User: How does an antibody grip a surface crowded with carboxylates, where nonpolar side chains lie among charges that are costly to pull out of water? The target is a Microbacterium (S)-ureidoglycine aminohydrolase cupin domain-containing protein.

Target sequence: MTRLEPFQPLDVAAVDVAGISVPDDLRLEGEPSTGFIDVAVVGDTTVGIWEMTAGSMRDIEADEVFVVVSGEATVELIGEDGQVTRTIELRAGSLCRLETGMLTRWHVPVALRKVYILRDIEPEP

Starting antibody Fv: VH: QVQLQESGPGLVKPSQTLSLTCSFSGFSLNEFEGAVGWIRQPSGKGLEWLAHIRRTGRKSYNPSLKSRLTISKDTSKNQVSLKITSVTAADTAVYFCARILGGAVASDSWGQGTLVTVSS VL: DIQMTQSTSSLSASVGDRVTITCRASQSVNLLLNWYQQKPGKAVKLLIYWADILKSGVPSRFSGSGSGTDYTLTISSLQQEDFATYFCQQMDHKTSTFGQGTKLEIK

The predicted pose of the binder on its target:
């Protein structure tokens, strides 16, 4: 199990992330796979590495911050009428915040790897 | 092949704590983007979501029942457990566990359910 | 709390009929609306999620539609195996509520 140990840097690009094919009902284009590995828990957050191979898919987001390490994506935000309301372009170095319940479409022309930071604690009432 | 199976006491007396265990196979919670959760159905009534838990330990509870519910996981055993304190006849139901896909936010695999009766 | 209402508790139809089942939310659920099929003695089955996405392996005669507060499940040509109770559900990462269910009975 790959872990981010204190005072021992981890090469994000070198970590093996085993992917699983995106299910047919979520796939939009190509044959993308996604995978992840959690590497640390820091306070109330989980830190990990996520990868999506080339292709397109639908997703619903959680409360997270991420930074893109490699690859590219166009991510569309889907509004209540099913229409695209916003679009962002991601590349290495992009830092992004997502919120729980955002409906998205990910279009990845070059396999994307990101480091994510997720909250572990149930939101306050 | 994803399978989930509920196990519970069958009969519980009022004021006691109801304990349920979901044992699942075909996936591991640590390798799954999603959650495992509990839904119940009183006889002749609809479905009521109770709680779910993710690999990170993040929990969500039905707000109307939150003070009586505790969900927990044992990832090494592929188990998720639910406790309901201070039970009454209103807690008599079939209890289901289900896998919840994170990307779909939908319960894609359900157990068969286990009946729990709260009776003197 | 979001309330999910299926105003019809029971519906009778014949094999081959087009059947619609409706679900209304007390506030917008932003397409986070699922449909399930429940038969006695069987595990509950996911049919539709995100209002209109058909789960892999579900027959194409099932479809979903709607937005905002009003959602529909349609069976375009009813088959004998579709005799069941159908539930809508709103679900996000935080909360979930179900409709009361609509029992589909064969005439």
């Amino acid at each position: 199990m790959t872990r981010l140990e204190p005072f021992q840097p981890l090469d994000v690009a070198a970590v093996d992330v085993a992917g699983i094919s995106v299910p047919d009902d979520l796939r939009l284009e190509g044959e993308p796979s996604t995978g992840f590995i959690d590497v640390a828990v820091v306070g109330d957050t989980t830190v990990g590495i996520w990868e999506m191979t080339a292709g397109s898919m639908r997703d619903i987001e959680a409360d997270e911050v991420f930074v893109v390490v490699s690859g590219e994506a166009t991510v569309e935000l889907i509004g209540e009428d099913g229409q695209v309301t916003r679009t962002i372009e991601l590349r290495a170095g992009s830092l992004c915040r997502l919120e729980t319940g955002m409906l998205t479409r990910w279009h990845v022309p070059v396999a994307l790897r990101k480091v994510y930071i997720l909250r572990d604690i149930e939101p306050e009432p | 092949q994803v399978q989930l199976q509920e196990s519970g006491p069958g009969l519980v007396k009022p004021s006691q704590t109801l304990s349920l265990t979901c044992s699942f196979s075909g996936f591991s919670l640590n390798e799954f983007e999603g959650a495992v959760g509990w839904i119940r159905q009183p006889s002749g009534k609809g479905l009521e979501w109770l709680a779910h838990i993710r690999r990170t330990g993040r929990k969500s509870y039905n707000p109307s029942l939150k003070s009586r519910l505790t969900i927990s996981k044992d990832t090494s055993k592929n188990q998720v457990s639910l406790k309901i304190t201070s039970v009454t006849a209103a807690d008599t139901a079939v209890y289901f566990c289900a896998r919840i896909l994170g990307g779909a936010v939908a319960s894609d695999s359900w157990g068969q359910g286990t009946l729990v009766t709260v009776s003197s | 709390d979001i309330q999910m209402t299926q105003s019809t508790s029971s519906l009778s139809a014949s094999v081959g009929d087009r059947v619609t089942i409706t679900c209304r939310a007390s506030q917008s659920v932003n397409l986070l609306l699922n449909w399930y099929q429940q038969k006695p003695g069987k595990a509950v089955k996911l049919l539709i999620y995100w209002a209109d996405i058909l789960k892999s392996g579900v027959p194409s005669r099932f479809s979903g539609s709607g937005s905002g507060t009003d959602y529909t499940l349609t069976i375009s040509s009813l088959q004998q195996e579709d005799f069941a109770t159908y539930f809508c559900q709103q679900m996000d990462h935080k909360t979930s509520t179900f409709g009361q269910g609509t029992k589909l009975e064969i005439k």

Expert: In general, it has to cover the nonpolar groups while leaving the charges paired or solvated. All structures and binding effects here are computed predictions, not laboratory measurements. Numbering runs sequentially along each chain, without an antibody scheme.

User: The first step puts threonine in place of light Trp50. What happens?

Expert: This CDR-L2 tryptophan lies against target Arg58, Asp59, Ile60 and Leu103. The variant is predicted to bind more tightly and becomes the current lead. Threonine keeps only the Leu103 contact, while heavy Leu101 now meets target Leu26. Removing the bulky ring may let neighboring loops settle better.

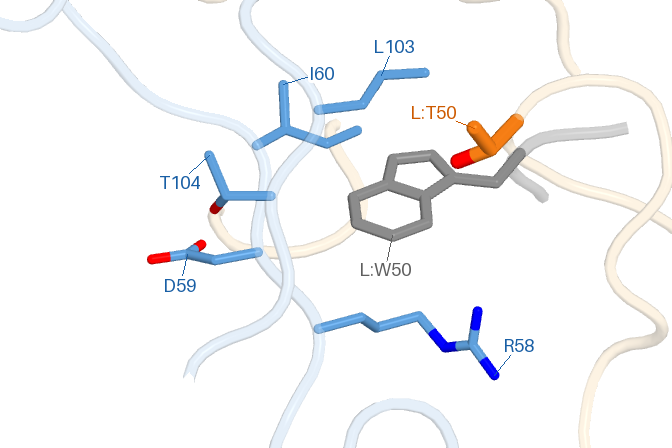
Threonine (orange) in place of light Trp50 (gray), with target Arg58, Asp59, Ile60 and Leu103 in blue. Only one of the repeated predictions is pictured each time, with dashes for its possible hydrogen bonds; only those that persist from model to model count as bonds in the text.

User: What about lysine in place of heavy Arg58, arginine in place of heavy Gly103, and aspartate in place of both heavy Ala104 and light Asn30?

Expert: Heavy Arg58 contacts target Asp44, Asp120 and Glu122. Gly103 shares a backbone hydrogen bond with target Ile60, Ala104 grazes target Leu26 and Ile60, and Asn30 meets target Glu80. The combination underperforms in silico. The antibody shifts, and although Arg103 pairs with target Asp120, Asp104 finds no steady partner and Asp30 sits near target Glu80. That repulsion may contribute, but it is not isolated.

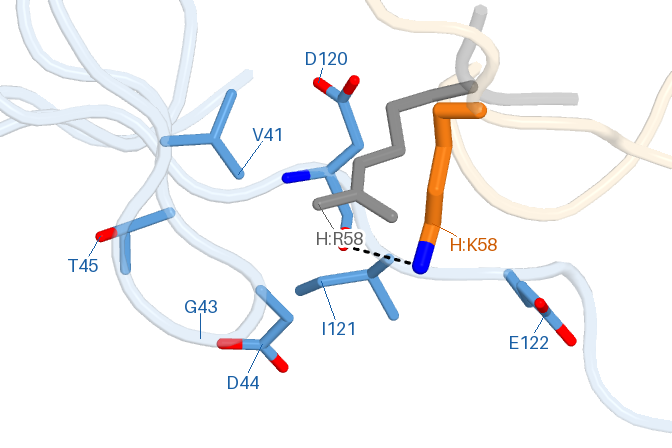
Lysine in place of heavy Arg58, with target Asp44, Asp120 and Glu122.

User: And valine in place of heavy Ala104?

Expert: The CDR-H3 alanine only brushes target Leu26 and Ile60. Valine is computed to be unfavorable. It rests against Leu26, but heavy Leu101 loses its contact there, suggesting crowding within the loop.

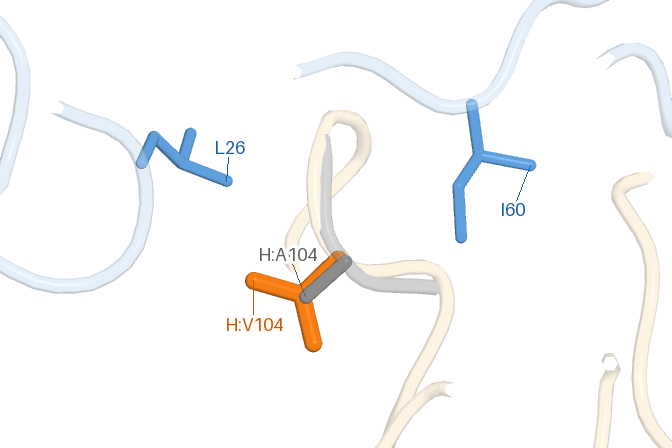
Valine in place of heavy Ala104, with target Leu26 and Ile60.

User: Next come aspartate in place of heavy Leu101 and, on the light chain, lysine in place of Asn30, tryptophan in place of Thr50 and tyrosine in place of His93.

Expert: The old residues touch target Leu26, Glu80, Leu103 and Ala62, respectively, and His93 also bonds to the target Ile60 backbone. This set is inferior by the score. Asp101 has no stable contact, Lys30 stays against Glu80, and Tyr93 meets target Ala62 and Thr100. Restoring tryptophan reverses the earlier gain and plausibly contributes.

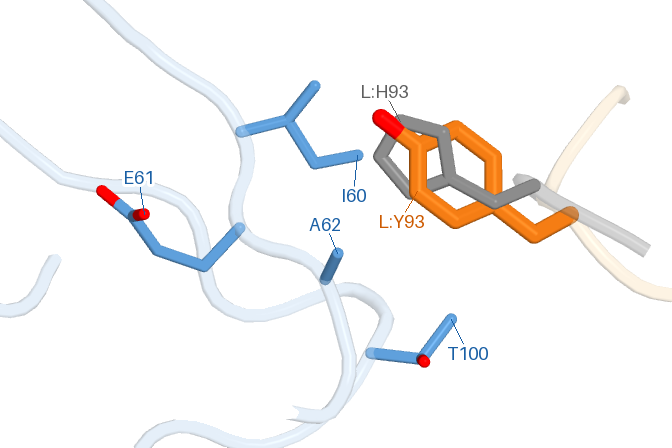
Tyrosine in place of light His93, with target Ile60, Ala62 and Thr100.

User: How about glutamine in place of heavy Glu31, leucine in place of heavy Gly102, tyrosine in place of light Leu31 and arginine in place of light Lys55?

Expert: Glu31 skims target Ile20 and Phe36, and Gly102 skims target Asp59 and Ile60. Leu31 lies against target Glu80 and Leu103, while Lys55 pairs with target Asp25. The variant is predicted to bind more weakly. Arginine keeps the salt bridge and tyrosine bonds to the target Asp81 backbone, but light Ser28 and Asn30 release Glu80. That loss may matter, though no single substitution can be blamed.

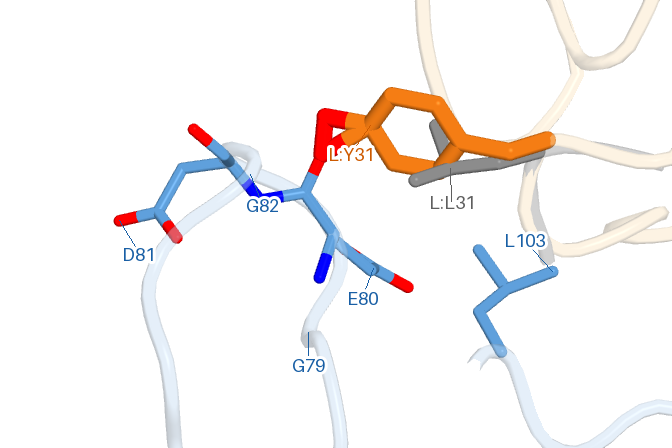
Tyrosine in place of light Leu31, with target Glu80, Asp81 and Leu103.

User: What does isoleucine in place of heavy Glu33 do?

Expert: This CDR-H1 glutamate rests on target Phe36 and hydrogen-bonds to target Trp50. Isoleucine underperforms in silico. It keeps the Phe36 contact, but the hydrogen bond disappears, as does a salt bridge from light Lys94 to target Asp63. Either loss could be responsible.

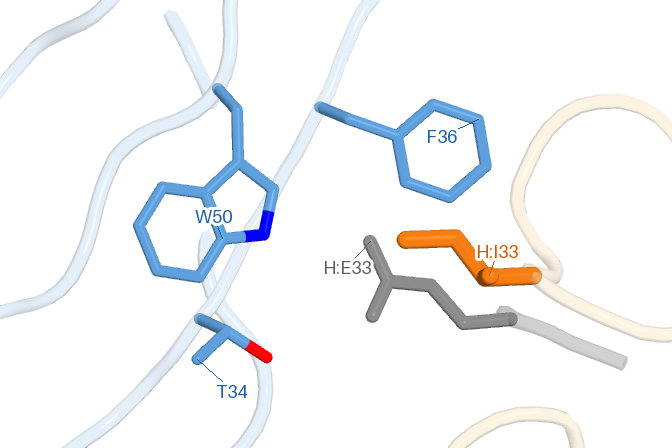
Isoleucine in place of heavy Glu33, with target Phe36 and Trp50.

User: And glycine in place of light Asn30?

Expert: The CDR-L1 asparagine leans on target Glu80. Predicted binding is about the same, so the current lead stays. Glycine only grazes target Glu80 and Leu103, suggesting that the amide adds little.

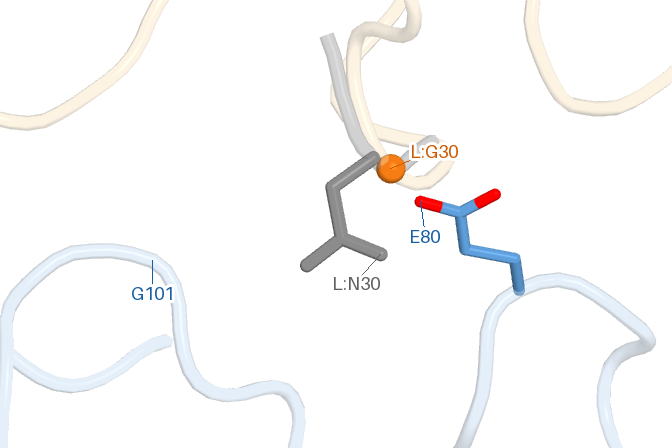
Glycine in place of light Asn30, with target Glu80 and Gly101.

User: What about isoleucine in place of heavy Leu101?

Expert: This CDR-H3 leucine contacts target Leu26. Isoleucine is superior by the score and is carried forward. It has no steady target contact, and heavy Gly103 loses its backbone bond, but heavy Arg55 and Thr56 settle against target Asp38 and Asp120, respectively. Branching nearer the backbone may reshape the loop, making the benefit indirect.

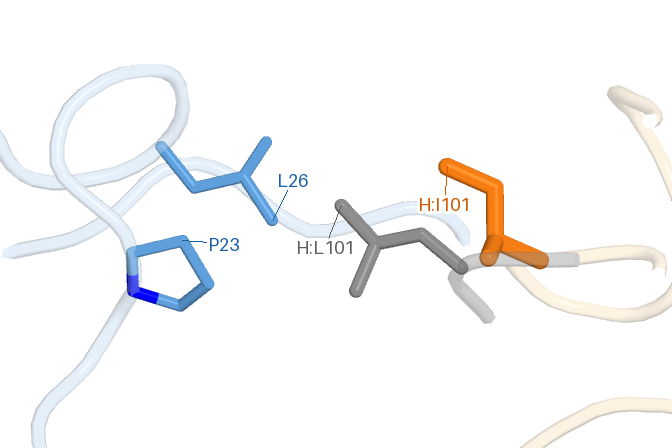
Isoleucine in place of heavy Leu101, with target Pro23 and Leu26.

User: The next step puts tryptophan in place of heavy Gly103.

Expert: That glycine now just brushes target Ile60, Glu61 and Thr100. The substitution is computed to be unfavorable, even though the ring reaches target Ala62 and Leu118. The contacts do not explain the decline.

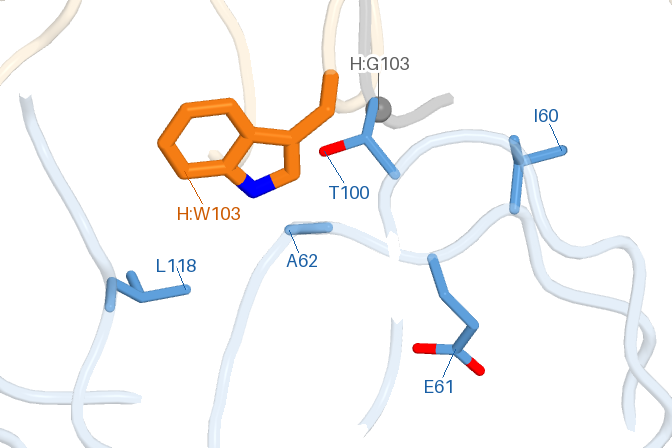
Tryptophan in place of heavy Gly103, with target Ile60, Ala62 and Leu118.

User: And asparagine in place of heavy Gly103?

Expert: Against the same loosely touching glycine, it is level by the score and is not adopted. Asparagine bonds to the target Ile60 backbone and meets target Glu61 and Ala62. Heavy Thr56 leaves target Asp120, perhaps offsetting this.

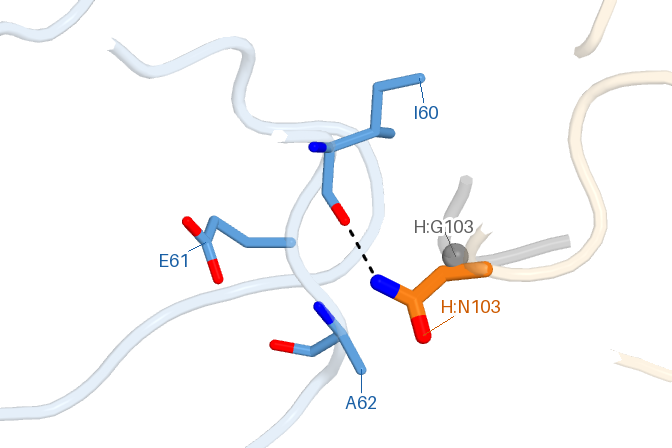
Asparagine in place of heavy Gly103, with target Ile60, Glu61 and Ala62.

User: How does tryptophan in place of heavy Tyr61 fare?

Expert: This CDR-H2 tyrosine has no lasting target contact. Predicted binding hardly changes, so tyrosine stays. Tryptophan reaches target Glu122, but a ring against an acidic side chain probably offers little.

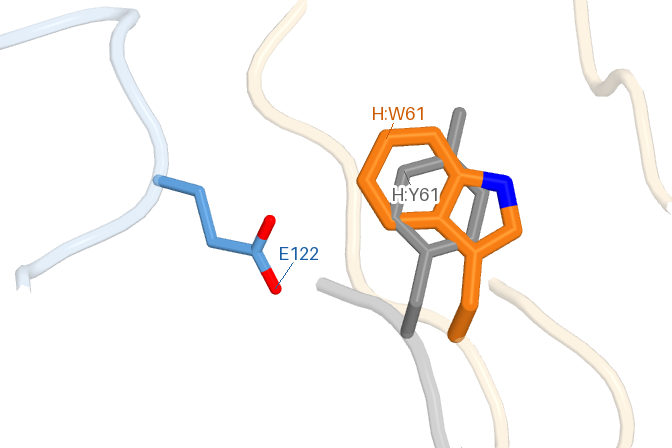
Tryptophan in place of heavy Tyr61, with target Glu122.

User: What about glycine in place of light Ser56?

Expert: The CDR-L2 serine skims target Asp24 and Asp25. The substitution is computed to be neutral and is not kept. Glycine still grazes Asp25, so the hydroxyl seems dispensable here.

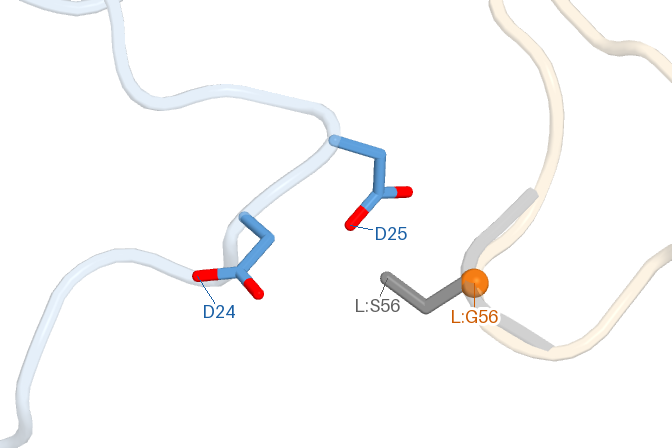
Glycine in place of light Ser56, with target Asp24 and Asp25.

User: And serine in place of heavy Gly102?

Expert: This CDR-H3 glycine lightly touches target Ile60. The variant is predicted to bind more weakly. Serine merely brushes target Asp59 and Ile60, which explains little. The loop may need glycine's backbone freedom.

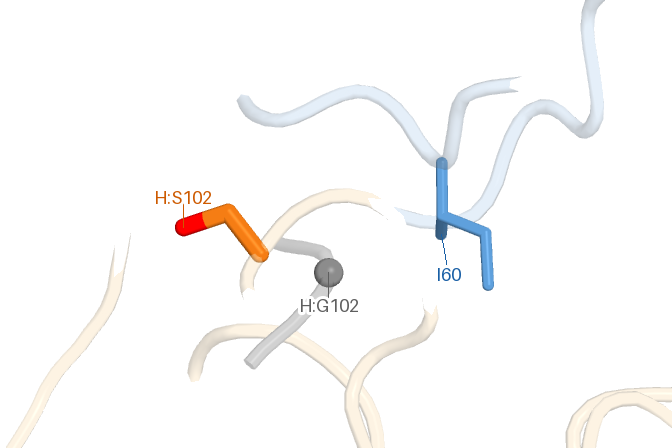
Serine in place of heavy Gly102, with target Ile60.

User: What happens with lysine in place of both heavy Glu33 and light Asn30, asparagine in place of heavy Gly103, and phenylalanine in place of light His93?

Expert: Glu33 now contacts only target Phe36, and Asn30 meets target Glu80. Gly103 skims target Ile60, Glu61 and Thr100, and His93 in CDR-L3 rests on Thr100. The combination outperforms in silico and becomes the current lead. Lys33 adds a salt bridge to target Asp59, and Lys30 one to Glu80. Asn103 bonds to the Ile60 backbone, while Phe93 stays on Thr100. Better charge matching is plausible, but the credit belongs to the set: Asn103 alone is neutral, and Lys30 also appears in an unfavorable combination.

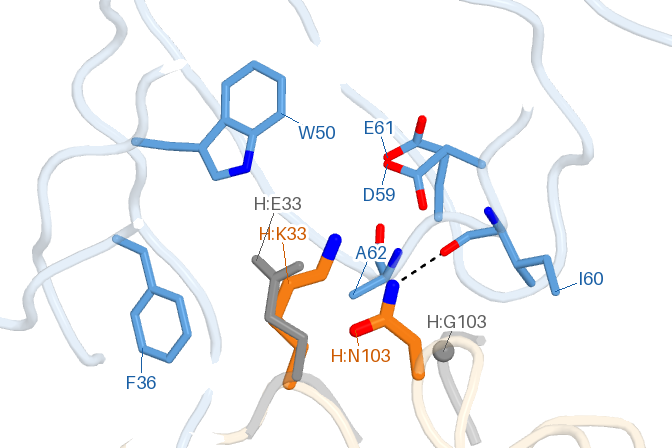
Asparagine in place of heavy Gly103 and lysine in place of heavy Glu33, with target Phe36, Asp59, Ile60 and Glu61.

User: What about leucine in place of heavy Ile100?

Expert: This CDR-H3 isoleucine makes no steady target contact. Leucine is computed to be favorable and is kept. It also stays off the target, but heavy Asn103 moves its hydrogen bond to the target Glu61 backbone, and light Phe93 gains target Gly101. The effect probably passes through loop shape.

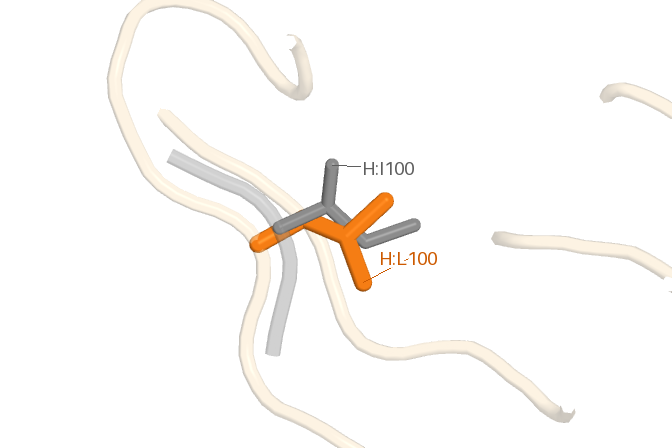
Leucine in place of heavy Ile100, with no target residue close enough to be drawn.

User: And valine in place of heavy Lys33?

Expert: In the current lead, lysine rests on target Phe36 without its salt bridge. The two are comparable in silico, and lysine stays. Valine also meets Phe36, suggesting that nonpolar contact suffices when there is no polar bond to lose.

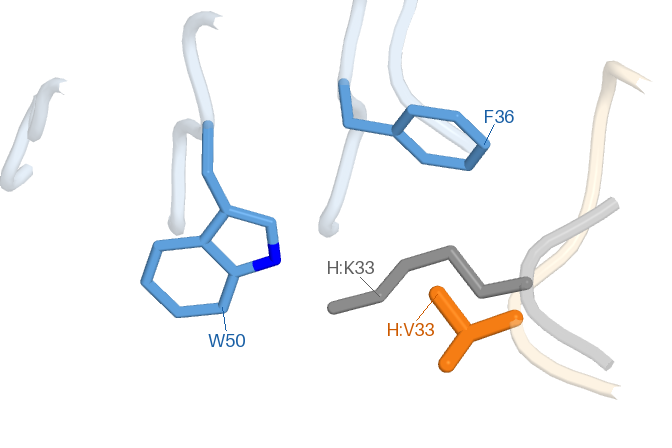
Valine in place of heavy Lys33, with target Phe36 and Trp50.

User: What does lysine in place of heavy Arg58 do alone?

Expert: The CDR-H2 arginine lies against target Asp120. Predicted binding is essentially unchanged, so arginine remains. Lysine spans target Asp120, Ile121 and Glu122, and either cation seems to suit this acidic stretch.

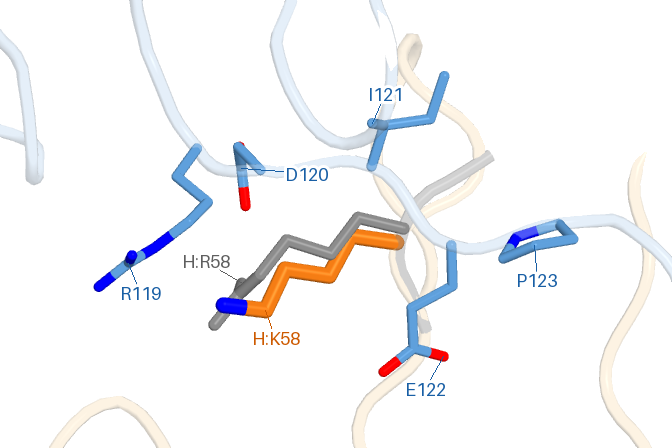
Lysine in place of heavy Arg58, with target Asp120, Ile121 and Glu122.

User: Which design is best overall?

Expert: It carries heavy Lys33, Leu100, Ile101 and Asn103 with light Lys30, Thr50 and Phe93. It is far superior to the start by the score, and its interface is predicted with confidence.

Final sequence: VH: QVQLQESGPGLVKPSQTLSLTCSFSGFSLNEFKGAVGWIRQPSGKGLEWLAHIRRTGRKSYNPSLKSRLTISKDTSKNQVSLKITSVTAADTAVYFCARLIGNAVASDSWGQGTLVTVSS VL: DIQMTQSTSSLSASVGDRVTITCRASQSVKLLLNWYQQKPGKAVKLLIYTADILKSGVPSRFSGSGSGTDYTLTISSLQQEDFATYFCQQMDFKTSTFGQGTKLEIK

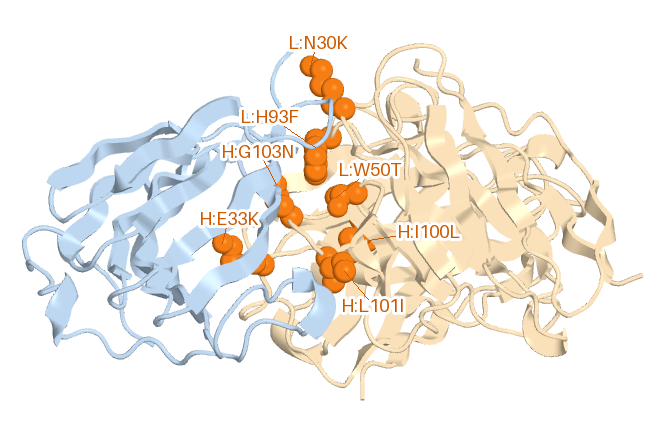
The final complex, with the target pale blue, the binder pale orange and side chains that differ from the start as orange spheres.

User: So what does this target want from a binder?

Expert: The predictions favor cations and hydrogen-bond donors facing its acids: light Lys30 at target Glu80, heavy Arg55 at target Asp38, arginine or lysine at heavy 58 near target Asp120, and light Tyr49 at target Asp25. Between them, modest side chains at light 31, 32 and 50 cover target Leu103, heavy 33 covers target Phe36, and light Phe93 rests on target Thr100.

In heavy CDR-H3, they favor Leu100 and Ile101, probably for shape, with small Gly102 and Ala104 flanking an Asn103 that reaches the target backbone. They disfavor tryptophan at light 50 or heavy 103, larger residues at heavy 102 or 104 and, less certainly, added aspartates. Extra contact alone does not ensure tighter predicted binding.